# Reading the Interface of a Nanobody and a Plasmid Stabilization Protein

The starting design is a nanobody modelled against the helices and a neighbouring strand of a plasmid stabilization system protein from Bacteroidia. All structures and effects on binding are computed predictions, not measurements.

Target: MALKIKWTEEAEETFDAVIEYLENKWTEKEARNFAQKTNKVIEQIQKNPYQFKASAVENVRKALVTKHNSLFYNVNEEDSIIELYSFWDNRKDPGKLQY

Starting design: QVKLQQSGGGLVQPGGSLRLSCAASESPKRIIRNGWYRQAPGNQRELVATIRRLLFPEYADSVKGRFTISRDNAKNTVYLQMNNLEPGDTAVYYCNLYAKEYDGRPPEYWGQGTQVTVSS

Backbone model:
Amino acid sequence: MALKIKWTEEAEETFDAVIEYLENKWTEKEARNFAQKTNKVIEQIQKNPYQFKASAVENVRKALVTKHNSLFYNVNEEDSIIELYSFWDNRKDPGKLQY
Amino acid sequence: QVKLQQSGGGLVQPGGSLRLSCAASESPKRIIRNGWYRQAPGNQRELVATIRRLLFPEYADSVKGRFTISRDNAKNTVYLQMNNLEPGDTAVYYCNLYAKEYDGRPPEYWGQGTQVTVSS
């Protein structure tokens, strides 16, 4: 069985914040591009959940979505789910990152 | 306050089709996701389908290829097209809205539920 994707509230809100920013400050095309890259990264995680680097936090992994944005997630094998935690702007202060 | 009004549903024979609708009474500031859930008697409510802005829809394995979620932004309405229905699809279906709201209101809203019954 393929692992199911579960979005945390933080992941939902941070994804939407990126899309909203791109739509408002750049273009709708930039927002669509980010969403398409996000779709691809989620599919890659489902195909091979461990292919991306472990983060500083145990059991949390980091996948690069774009040069500027990373997706943090965990793999819950007991429940057969991949939990999406947060979309993070890589240009932000790494001292504020909780993952 | 956003209110979700569901319609569609009813009794259908196996192999039949139904389209469920879920209309929002007003447009929230920003919609983060729409979803459909279902609950059969004695079971927990389960996710059926979700749609997030610009992403591919996500479906429960049991409905992939038969159900399609869609959204009409002009009408503030989300739909669930259900094709090739099976008795196992019999349940109360609930629509769900998760939105960014001002002023500390809860971000999540539920429709009243719509019965779908698949019976020969």
């Amino acid at each position: 069985m393929a692992l199911k994707i579960k979005w945390t509230e933080e992941a939902e809100e941070t994804f939407d914040a990126v899309i909203e920013y791109l739509e408002n400050k750049w273009t709708e095309k930039e927002a669509r591009n980010f969403a398409q890259k996000t779709n691809k990264v989620i599919e890659q995680i489902q195909k091979n959940p461990y292919q991306f680097k472990a983060s500083a936090v145990e059991n949390v992994r980091k996948a690069l979505v774009t040069k500027h944005n990373s997706l943090f997630y965990n793999v819950n094998e007991e429940d057969s789910i991949i939990e999406l935690y947060s979309f993070w702007d890589n240009r932000k202060d790494p001292g504020k990152l909780q993952y | 306050q956003v209110k979700l009004q569901q319609s569609g549903g009813g009794l259908v024979q196996p192999g039949g089709s139904l389209r469920l609708s879920c209309a929002a009474s007003e447009s929230p500031k920003r919609i983060i996701r729409n979803g459909w859930y279902r609950q059969a008697p004695g079971n927990q409510r389960e996710l059926v389908a979700t749609i997030r802005r610009l992403l591919f829809p996500e479906y429960a394995d049991s409905v992939k290829g038969r159900f399609t979620i869609s959204r009409d932004n002009a009408k503030n309405t989300v739909y669930l097209q259900m094709n090739n229905l099976e008795p196992g699809d019999t349940a109360v279906y609930y629509c769900n809205l998760y939105a960014k709201e001002y002023d500390g209101r809860p971000p999540e809203y539920w429709g009243q539920g719509t019965q779908v019954t698949v019976s020969s």

Residues are numbered sequentially along each chain, not by an antibody scheme. The binder meets an acidic stretch of the target, formed by Glu12, Glu13, Asp16, Glu20 and Glu23, with its own Arg30, Arg33, Arg52, Arg53 and Lys100. In the binder's CDR2 loop, Leu54 and Leu55 cover a more hydrophobic patch that includes target Trp7, Phe15, Ile19 and Ala35. Every substitution is made in the binder, on the best design so far, called the current lead.

## Trial 1: R30E + F56L

Binder Arg30 forms salt bridges with target Asp16 and Glu23, while binder Phe56 rests on target Asn39 and makes a backbone hydrogen bond to it. The pair is predicted to be strongly deleterious. Glu30 puts negative charge beside target Asp16 and Glu20, and Leu56 lacks the hydrogen bond. Repulsion is a likely cause, though neither substitution is isolated.

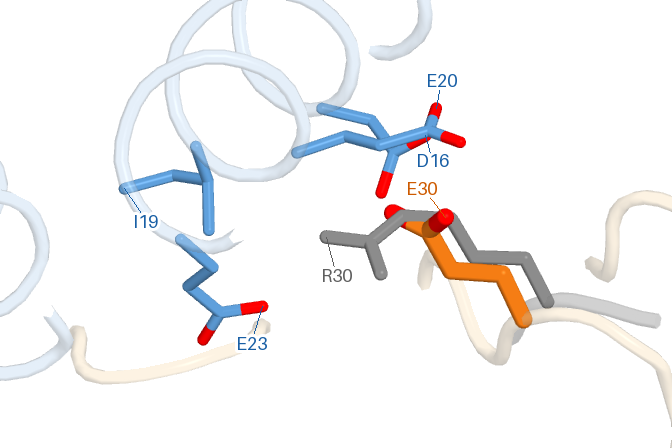
R30E, with the old side chain gray, the new one orange, and target Asp16, Ile19, Glu20 and Glu23 blue. Here and below, any dashes link polar atoms that lie close in one sampled model; the text follows the consensus of the predictions, so the two can differ.

## Trial 2: F56T

Here binder Phe56, which lies against target Asn39, is replaced alone. The substitution is predicted to improve binding, and the variant becomes the current lead. Thr56 keeps the backbone hydrogen bond and also bonds to Asn39 through its side chain. A small hydroxyl group probably suits this polar amide better than a phenyl ring does.

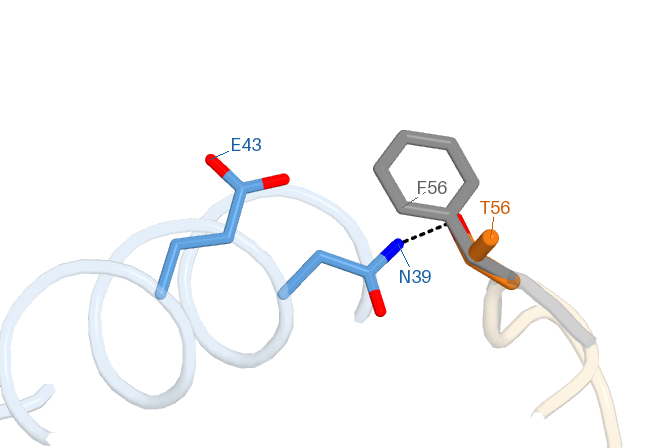
F56T beside target Asn39 and Glu43.

## Trial 3: R30Q + L55I

Binder Arg30 pairs with target Asp16 and Glu23, and binder Leu55 nestles among target Trp7, Phe15, Ala35 and Thr38. The variant is far inferior by the score. Gln30 trades the salt bridges for hydrogen bonds to target Asp16 and Glu20, Ile55 misses Ala35, and the binder's Lys100 and Tyr102 release Glu20. Lost charge and looser packing may both contribute.

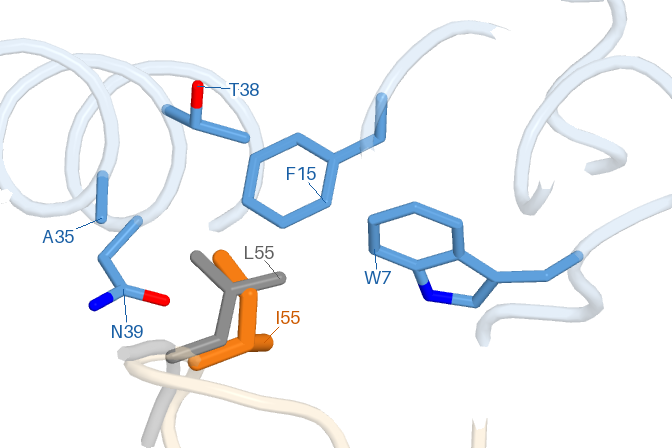
L55I among target Trp7, Phe15, Ala35, Thr38 and Asn39.

## Trial 4: E58W

Binder Glu58 makes a hydrogen bond to target Trp7. Tryptophan in its place is expected to reduce affinity. The new ring only grazes target Ile5, and the binder's Arg33 and Arg52 no longer pack against target Glu12. A specific polar contact appears to have been exchanged for bulk that finds little to rest on.

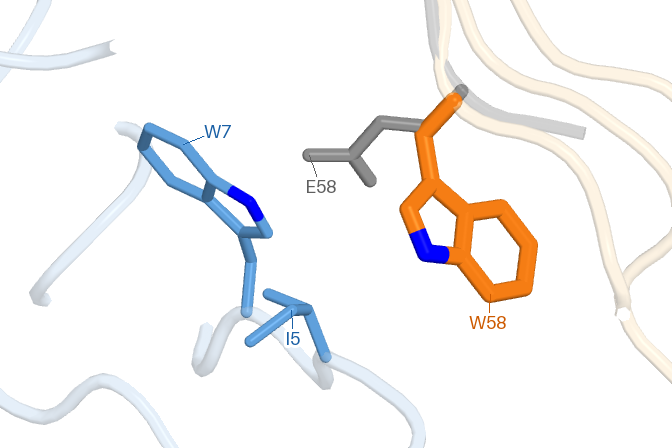
E58W near target Ile5 and Trp7.

## Trial 5: R53V + L54V

Binder Arg53 touches target Ile19 and pairs with Glu23, while binder Leu54 spans target Ile19, Ala31, Arg32 and Ala35. Two valines are predicted to impair binding severely. Val53 merely brushes target Phe15, Val54 keeps only Ile19 and Ala35, and binder Thr56 loses its hydrogen bonds to target Asn39. The shorter side chains probably cannot reach across this surface.

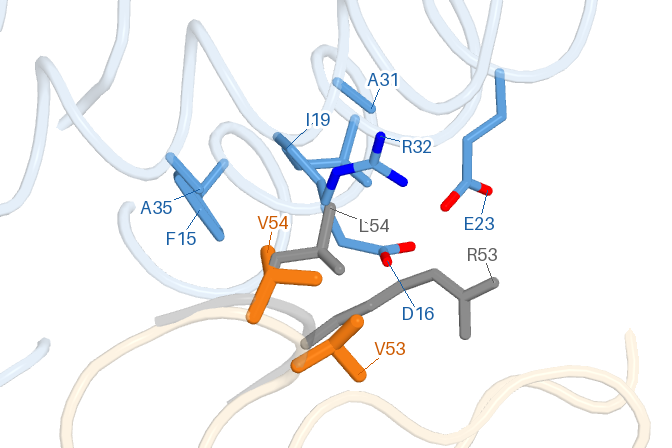
R53V + L54V facing target Phe15, Ile19, Glu23, Ala31, Arg32 and Ala35.

## Trial 6: I32H

Binder Ile32 sits against target Glu12 and Asp16. Histidine here is predicted to be highly deleterious. His32 contacts target Glu13 and Asp16 instead, and binder Arg30 loses its packing and its salt bridge to target Glu23. New salt bridges form to target Glu13 and Glu20, but they apparently do not offset the disturbed fit of CDR1.

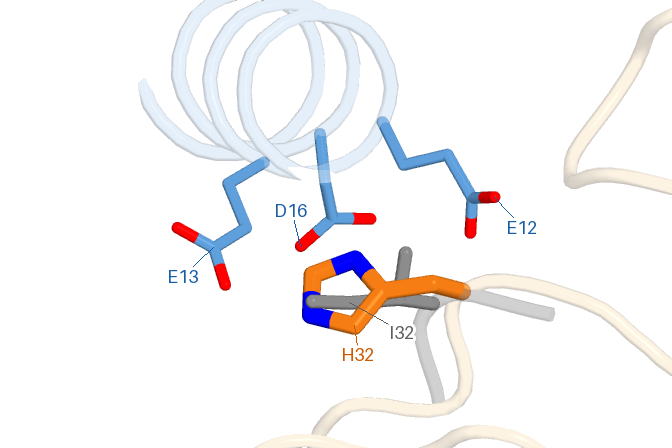
I32H against target Glu12, Glu13 and Asp16.

## Trial 7: R52I + E58I

Binder Arg52 lies against target Trp7 and forms a salt bridge with Glu12, and binder Glu58 hydrogen-bonds to the same tryptophan. A large loss of affinity is predicted for the double substitution. The complex cannot be modelled reliably, so its contacts offer no explanation, although removing both polar anchors is a plausible cause.

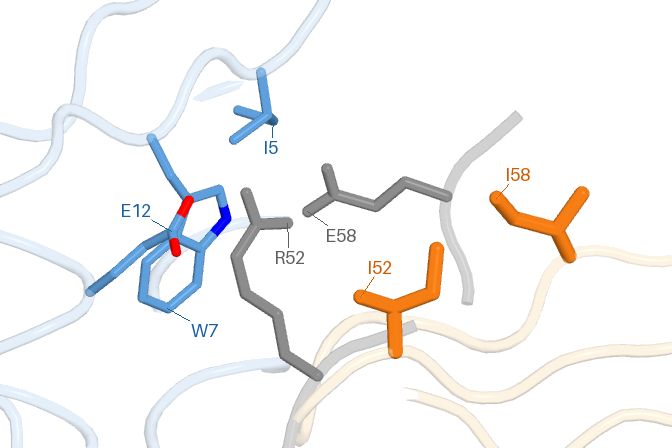
R52I + E58I with target Ile5, Trp7 and Glu12.

## Trial 8: R33A + T56S

Binder Arg33 forms a salt bridge with target Glu12, and binder Thr56 bonds to target Asn39. By the score, the result is far inferior to the current lead. Ala33 scarcely reaches Glu12, while Ser56 keeps a side-chain hydrogen bond but loses the backbone one. The missing salt bridge may matter most, but the effects cannot be separated.

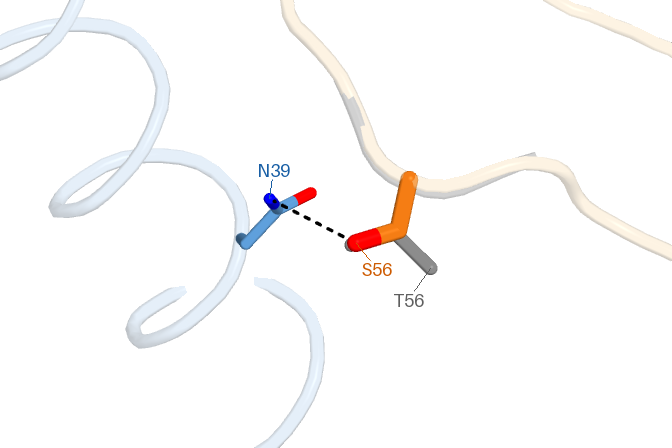
T56S beside target Asn39.

## Trial 9: L55M + Y102H

Binder Leu55 occupies the patch around target Trp7 and Phe15, and binder Tyr102 hydrogen-bonds to target Glu20. Together the substitutions are predicted to impair binding. Met55 keeps the leucine's contacts and adds target Asn39, whereas His102 makes no stable contact. Binder Leu54 leaves target Ala35 and binder Thr56 loses its backbone hydrogen bond, suggesting that the longer methionine nudges its neighbours.

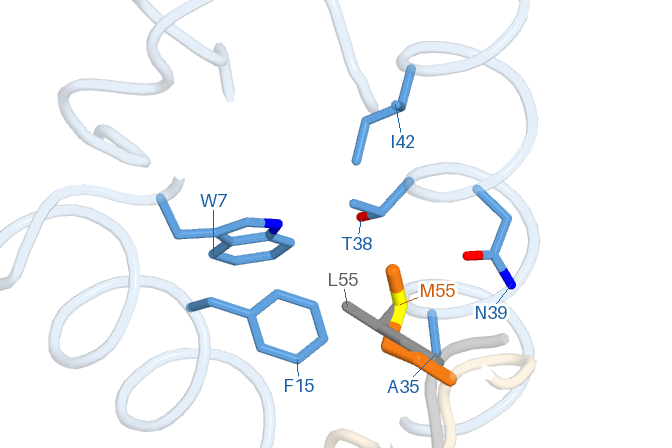
L55M among target Trp7, Phe15, Ala35, Thr38, Asn39 and Ile42.

## Trial 10: R52F

Binder Arg52 contacts target Trp7 and Glu12, forming a salt bridge with the latter. Phenylalanine is expected to reduce affinity sharply. Phe52 still touches both residues but cannot pair with the carboxylate. Because the packing survives, this single substitution points to charge as the important property at this position.

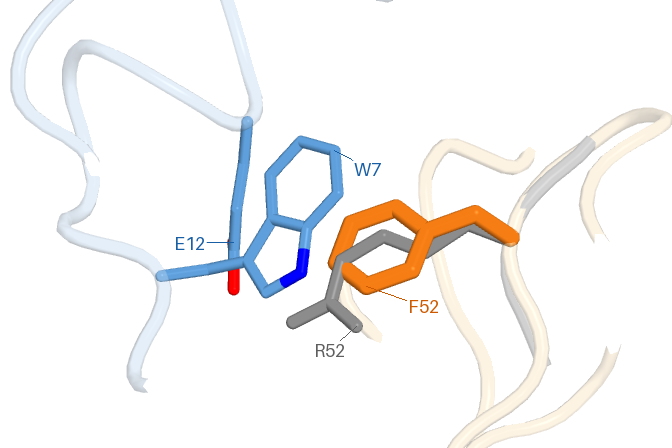
R52F against target Trp7 and Glu12.

## Trial 11: R30E + L54Y

Binder Arg30 bridges to target Asp16 and Glu23, and binder Leu54 covers target Ile19, Ala31, Arg32 and Ala35. The combination is predicted to be deleterious. Glu30 again faces like charges. Tyr54 leaves Ala35 but reaches target Glu28 and hydrogen-bonds to Glu23. The penalty is milder than in trial 1, so tyrosine may compensate in part, though the comparison is indirect.

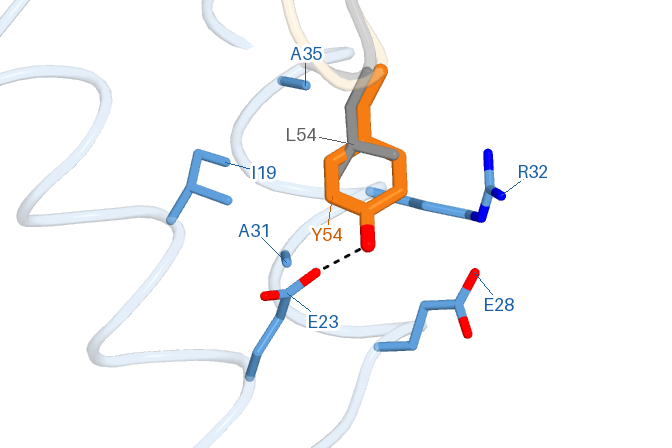
L54Y with target Ile19, Glu23, Glu28, Ala31, Arg32 and Ala35.

## Trial 12: R53Q + L55T

Binder Arg53 pairs with target Glu23, and binder Leu55 contacts target Trp7, Phe15, Ala35 and Thr38. Predicted binding is greatly impaired. Gln53 makes only glancing contacts, Thr55 retains just Phe15, and binder Thr56 loses its backbone hydrogen bond. The loop probably suffers from giving up a charge and hydrophobic surface together.

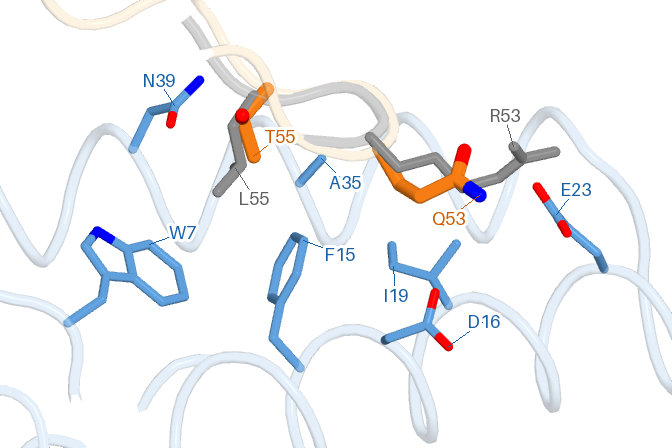
R53Q + L55T facing target Trp7, Phe15, Ile19, Glu23 and Ala35.

## Trial 13: L55I + Y98L

Binder Leu55 fills the hydrophobic patch, while binder Tyr98 touches target Glu9 and hydrogen-bonds to Glu13. This variant is inferior by the score. Ile55 keeps all the leucine's partners this time, but Leu98 lies against target Glu12 with no hydrogen bond. A nonpolar side chain among carboxylates is a likely liability, although a cost from isoleucine's different branching cannot be excluded.

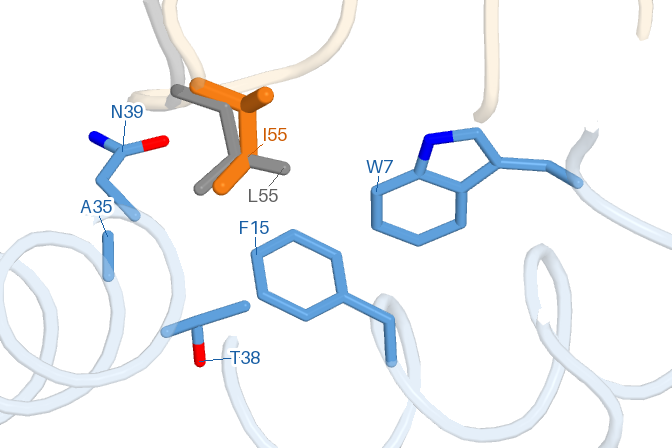
L55I with target Trp7, Phe15, Ala35, Thr38 and Asn39.

## Trial 14: K100R + P106F

In the current lead, Lys100 forms a salt bridge with target Glu20, and Pro106 has no persistent contact. The pair is predicted to be beneficial, and both substitutions are carried forward with F56T. Arg100 preserves the salt bridge and Phe106 settles against target Glu13, although binder Tyr102 loses its bond to Glu20. The added packing may explain the gain, but neither substitution is tested alone.

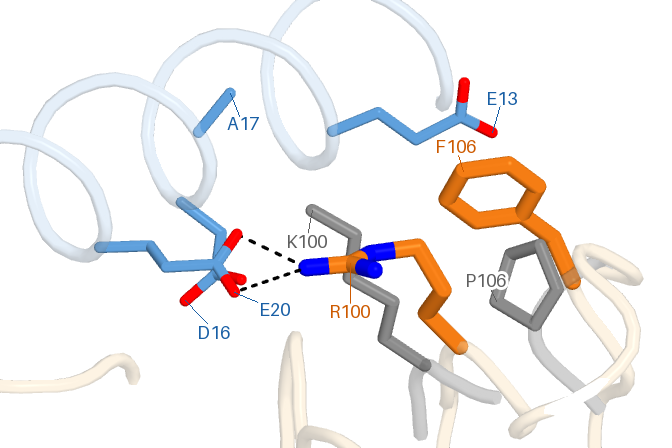
K100R + P106F along target Glu13, Asp16, Ala17 and Glu20.

## Trial 15: I32K

Binder Ile32 now touches target Glu12, Glu13 and Asp16. Lysine is predicted to be strongly deleterious. Lys32 retains only Asp16 and forms no salt bridge, and binder Tyr98 loses its hydrogen bond to Glu13. Despite the acidic surroundings, shape seems to matter more here than positive charge.

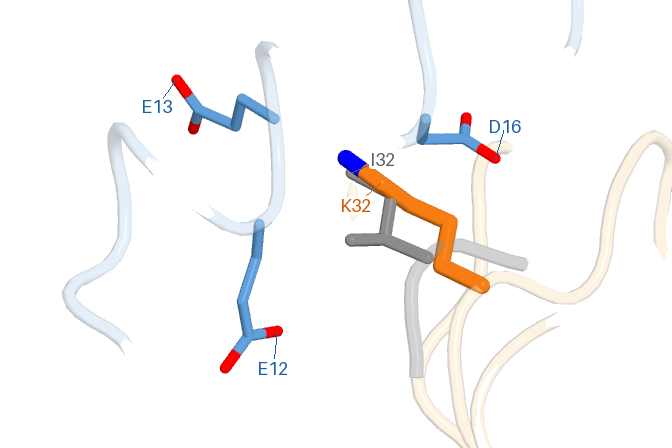
I32K near target Glu12, Glu13 and Asp16.

## Trial 16: I32V + L55R

Binder Ile32 rests on the target's acidic stretch, and binder Leu55 on the patch around target Trp7 and Phe15. These substitutions are expected to reduce affinity greatly. No dependable bound structure emerges, so the new contacts are unknown. Placing a charged arginine in a largely nonpolar site would plausibly be costly.

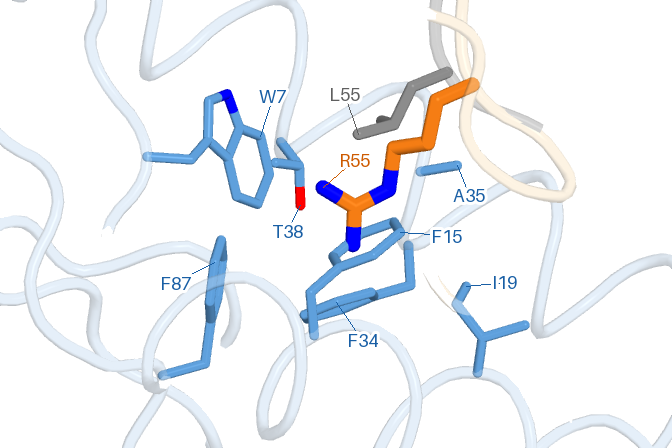
L55R, laid onto the earlier design's pose, among target Trp7, Phe15, Ile19, Phe34, Ala35, Thr38 and Phe87.

## Trial 17: I32V + F106Y

The binder's Ile32 and Phe106 both contact target Glu13, and the isoleucine also reaches target Glu12 and Asp16. The score places this variant as inferior to the current lead. Tyr106 stays on Glu13, but Val32 loses it, and binder Tyr98 shifts from target Glu9 to Glu12. The missing methyl group may loosen the fit, though the added hydroxyl could also contribute.

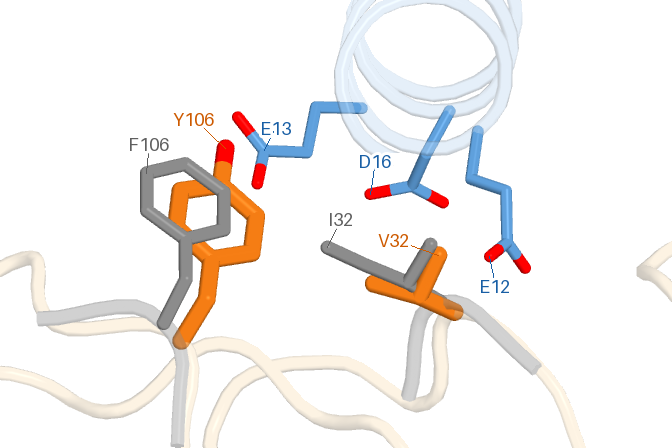
I32V + F106Y against target Glu12, Glu13 and Asp16.

## Trial 18: L54F + Y98K

Binder Leu54 touches target Ile19, Ala31 and Arg32, and binder Tyr98 contacts target Glu9 and hydrogen-bonds to Glu13. The pair is predicted to be neutral, so the current lead stands. Phe54 extends to target Glu23 and Glu28, and Lys98 forms salt bridges with target Glu12 and Glu13. These gains may simply balance the loss of the tyrosine's contacts.

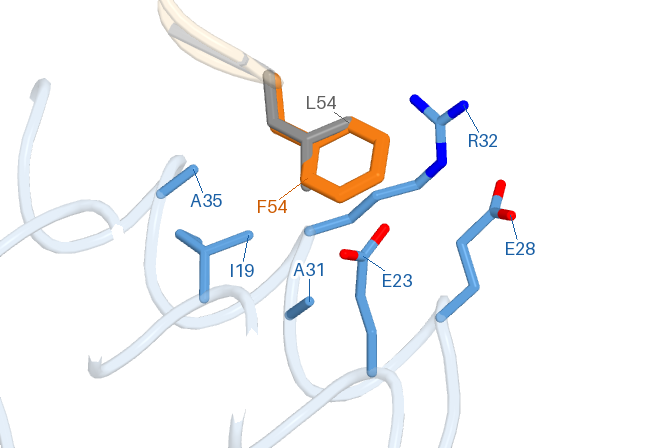
L54F with target Ile19, Glu23, Glu28, Ala31, Arg32 and Ala35.

## The final design and what the target wants

The best design carries F56T + K100R + P106F. It is far superior to the start by the score, and its interface is modelled with confidence.

Final design: QVKLQQSGGGLVQPGGSLRLSCAASESPKRIIRNGWYRQAPGNQRELVATIRRLLTPEYADSVKGRFTISRDNAKNTVYLQMNNLEPGDTAVYYCNLYAREYDGRFPEYWGQGTQVTVSS

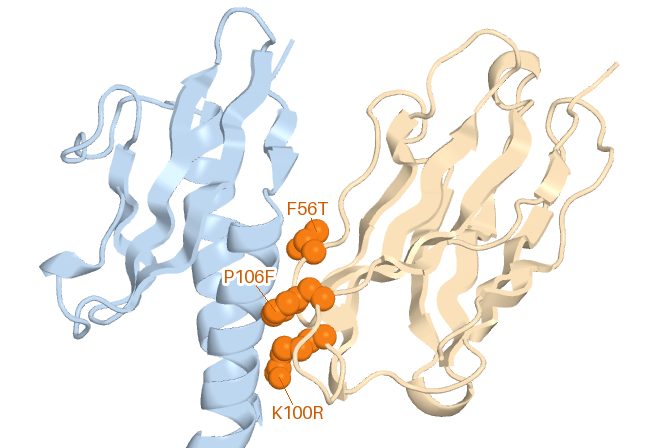
The final complex, with the target pale blue, the binder pale orange, and the side chains changed by F56T + K100R + P106F as orange spheres.

The predictions favor a binder that meets the target's acidic stretch with positive charge: Arg30 for target Asp16 and Glu23, Arg33 and Arg52 for target Glu12, Arg53 for target Glu23, and Arg100 for target Glu20. The evidence is cleanest for Arg52, the only one of these positions substituted alone.

They also favor closely fitting hydrophobic side chains, with binder Ile32 among the acids and binder Leu54 and Leu55 on the nonpolar patch. Position 54 may tolerate an aromatic ring, and binder Phe106 adds packing against target Glu13. Around this core, the binder's Thr56, Glu58 and Tyr98 supply hydrogen bonds to target Asn39, Trp7 and Glu13, respectively.

The predictions disfavor histidine or lysine at binder position 32, loss of charge at 52, and tryptophan at 58. With less certainty, because the substitutions come in pairs, they also argue against an acid at 30, removing the arginine at 30, 33 or 53, shortening Leu54, and placing a polar or charged side chain at 55.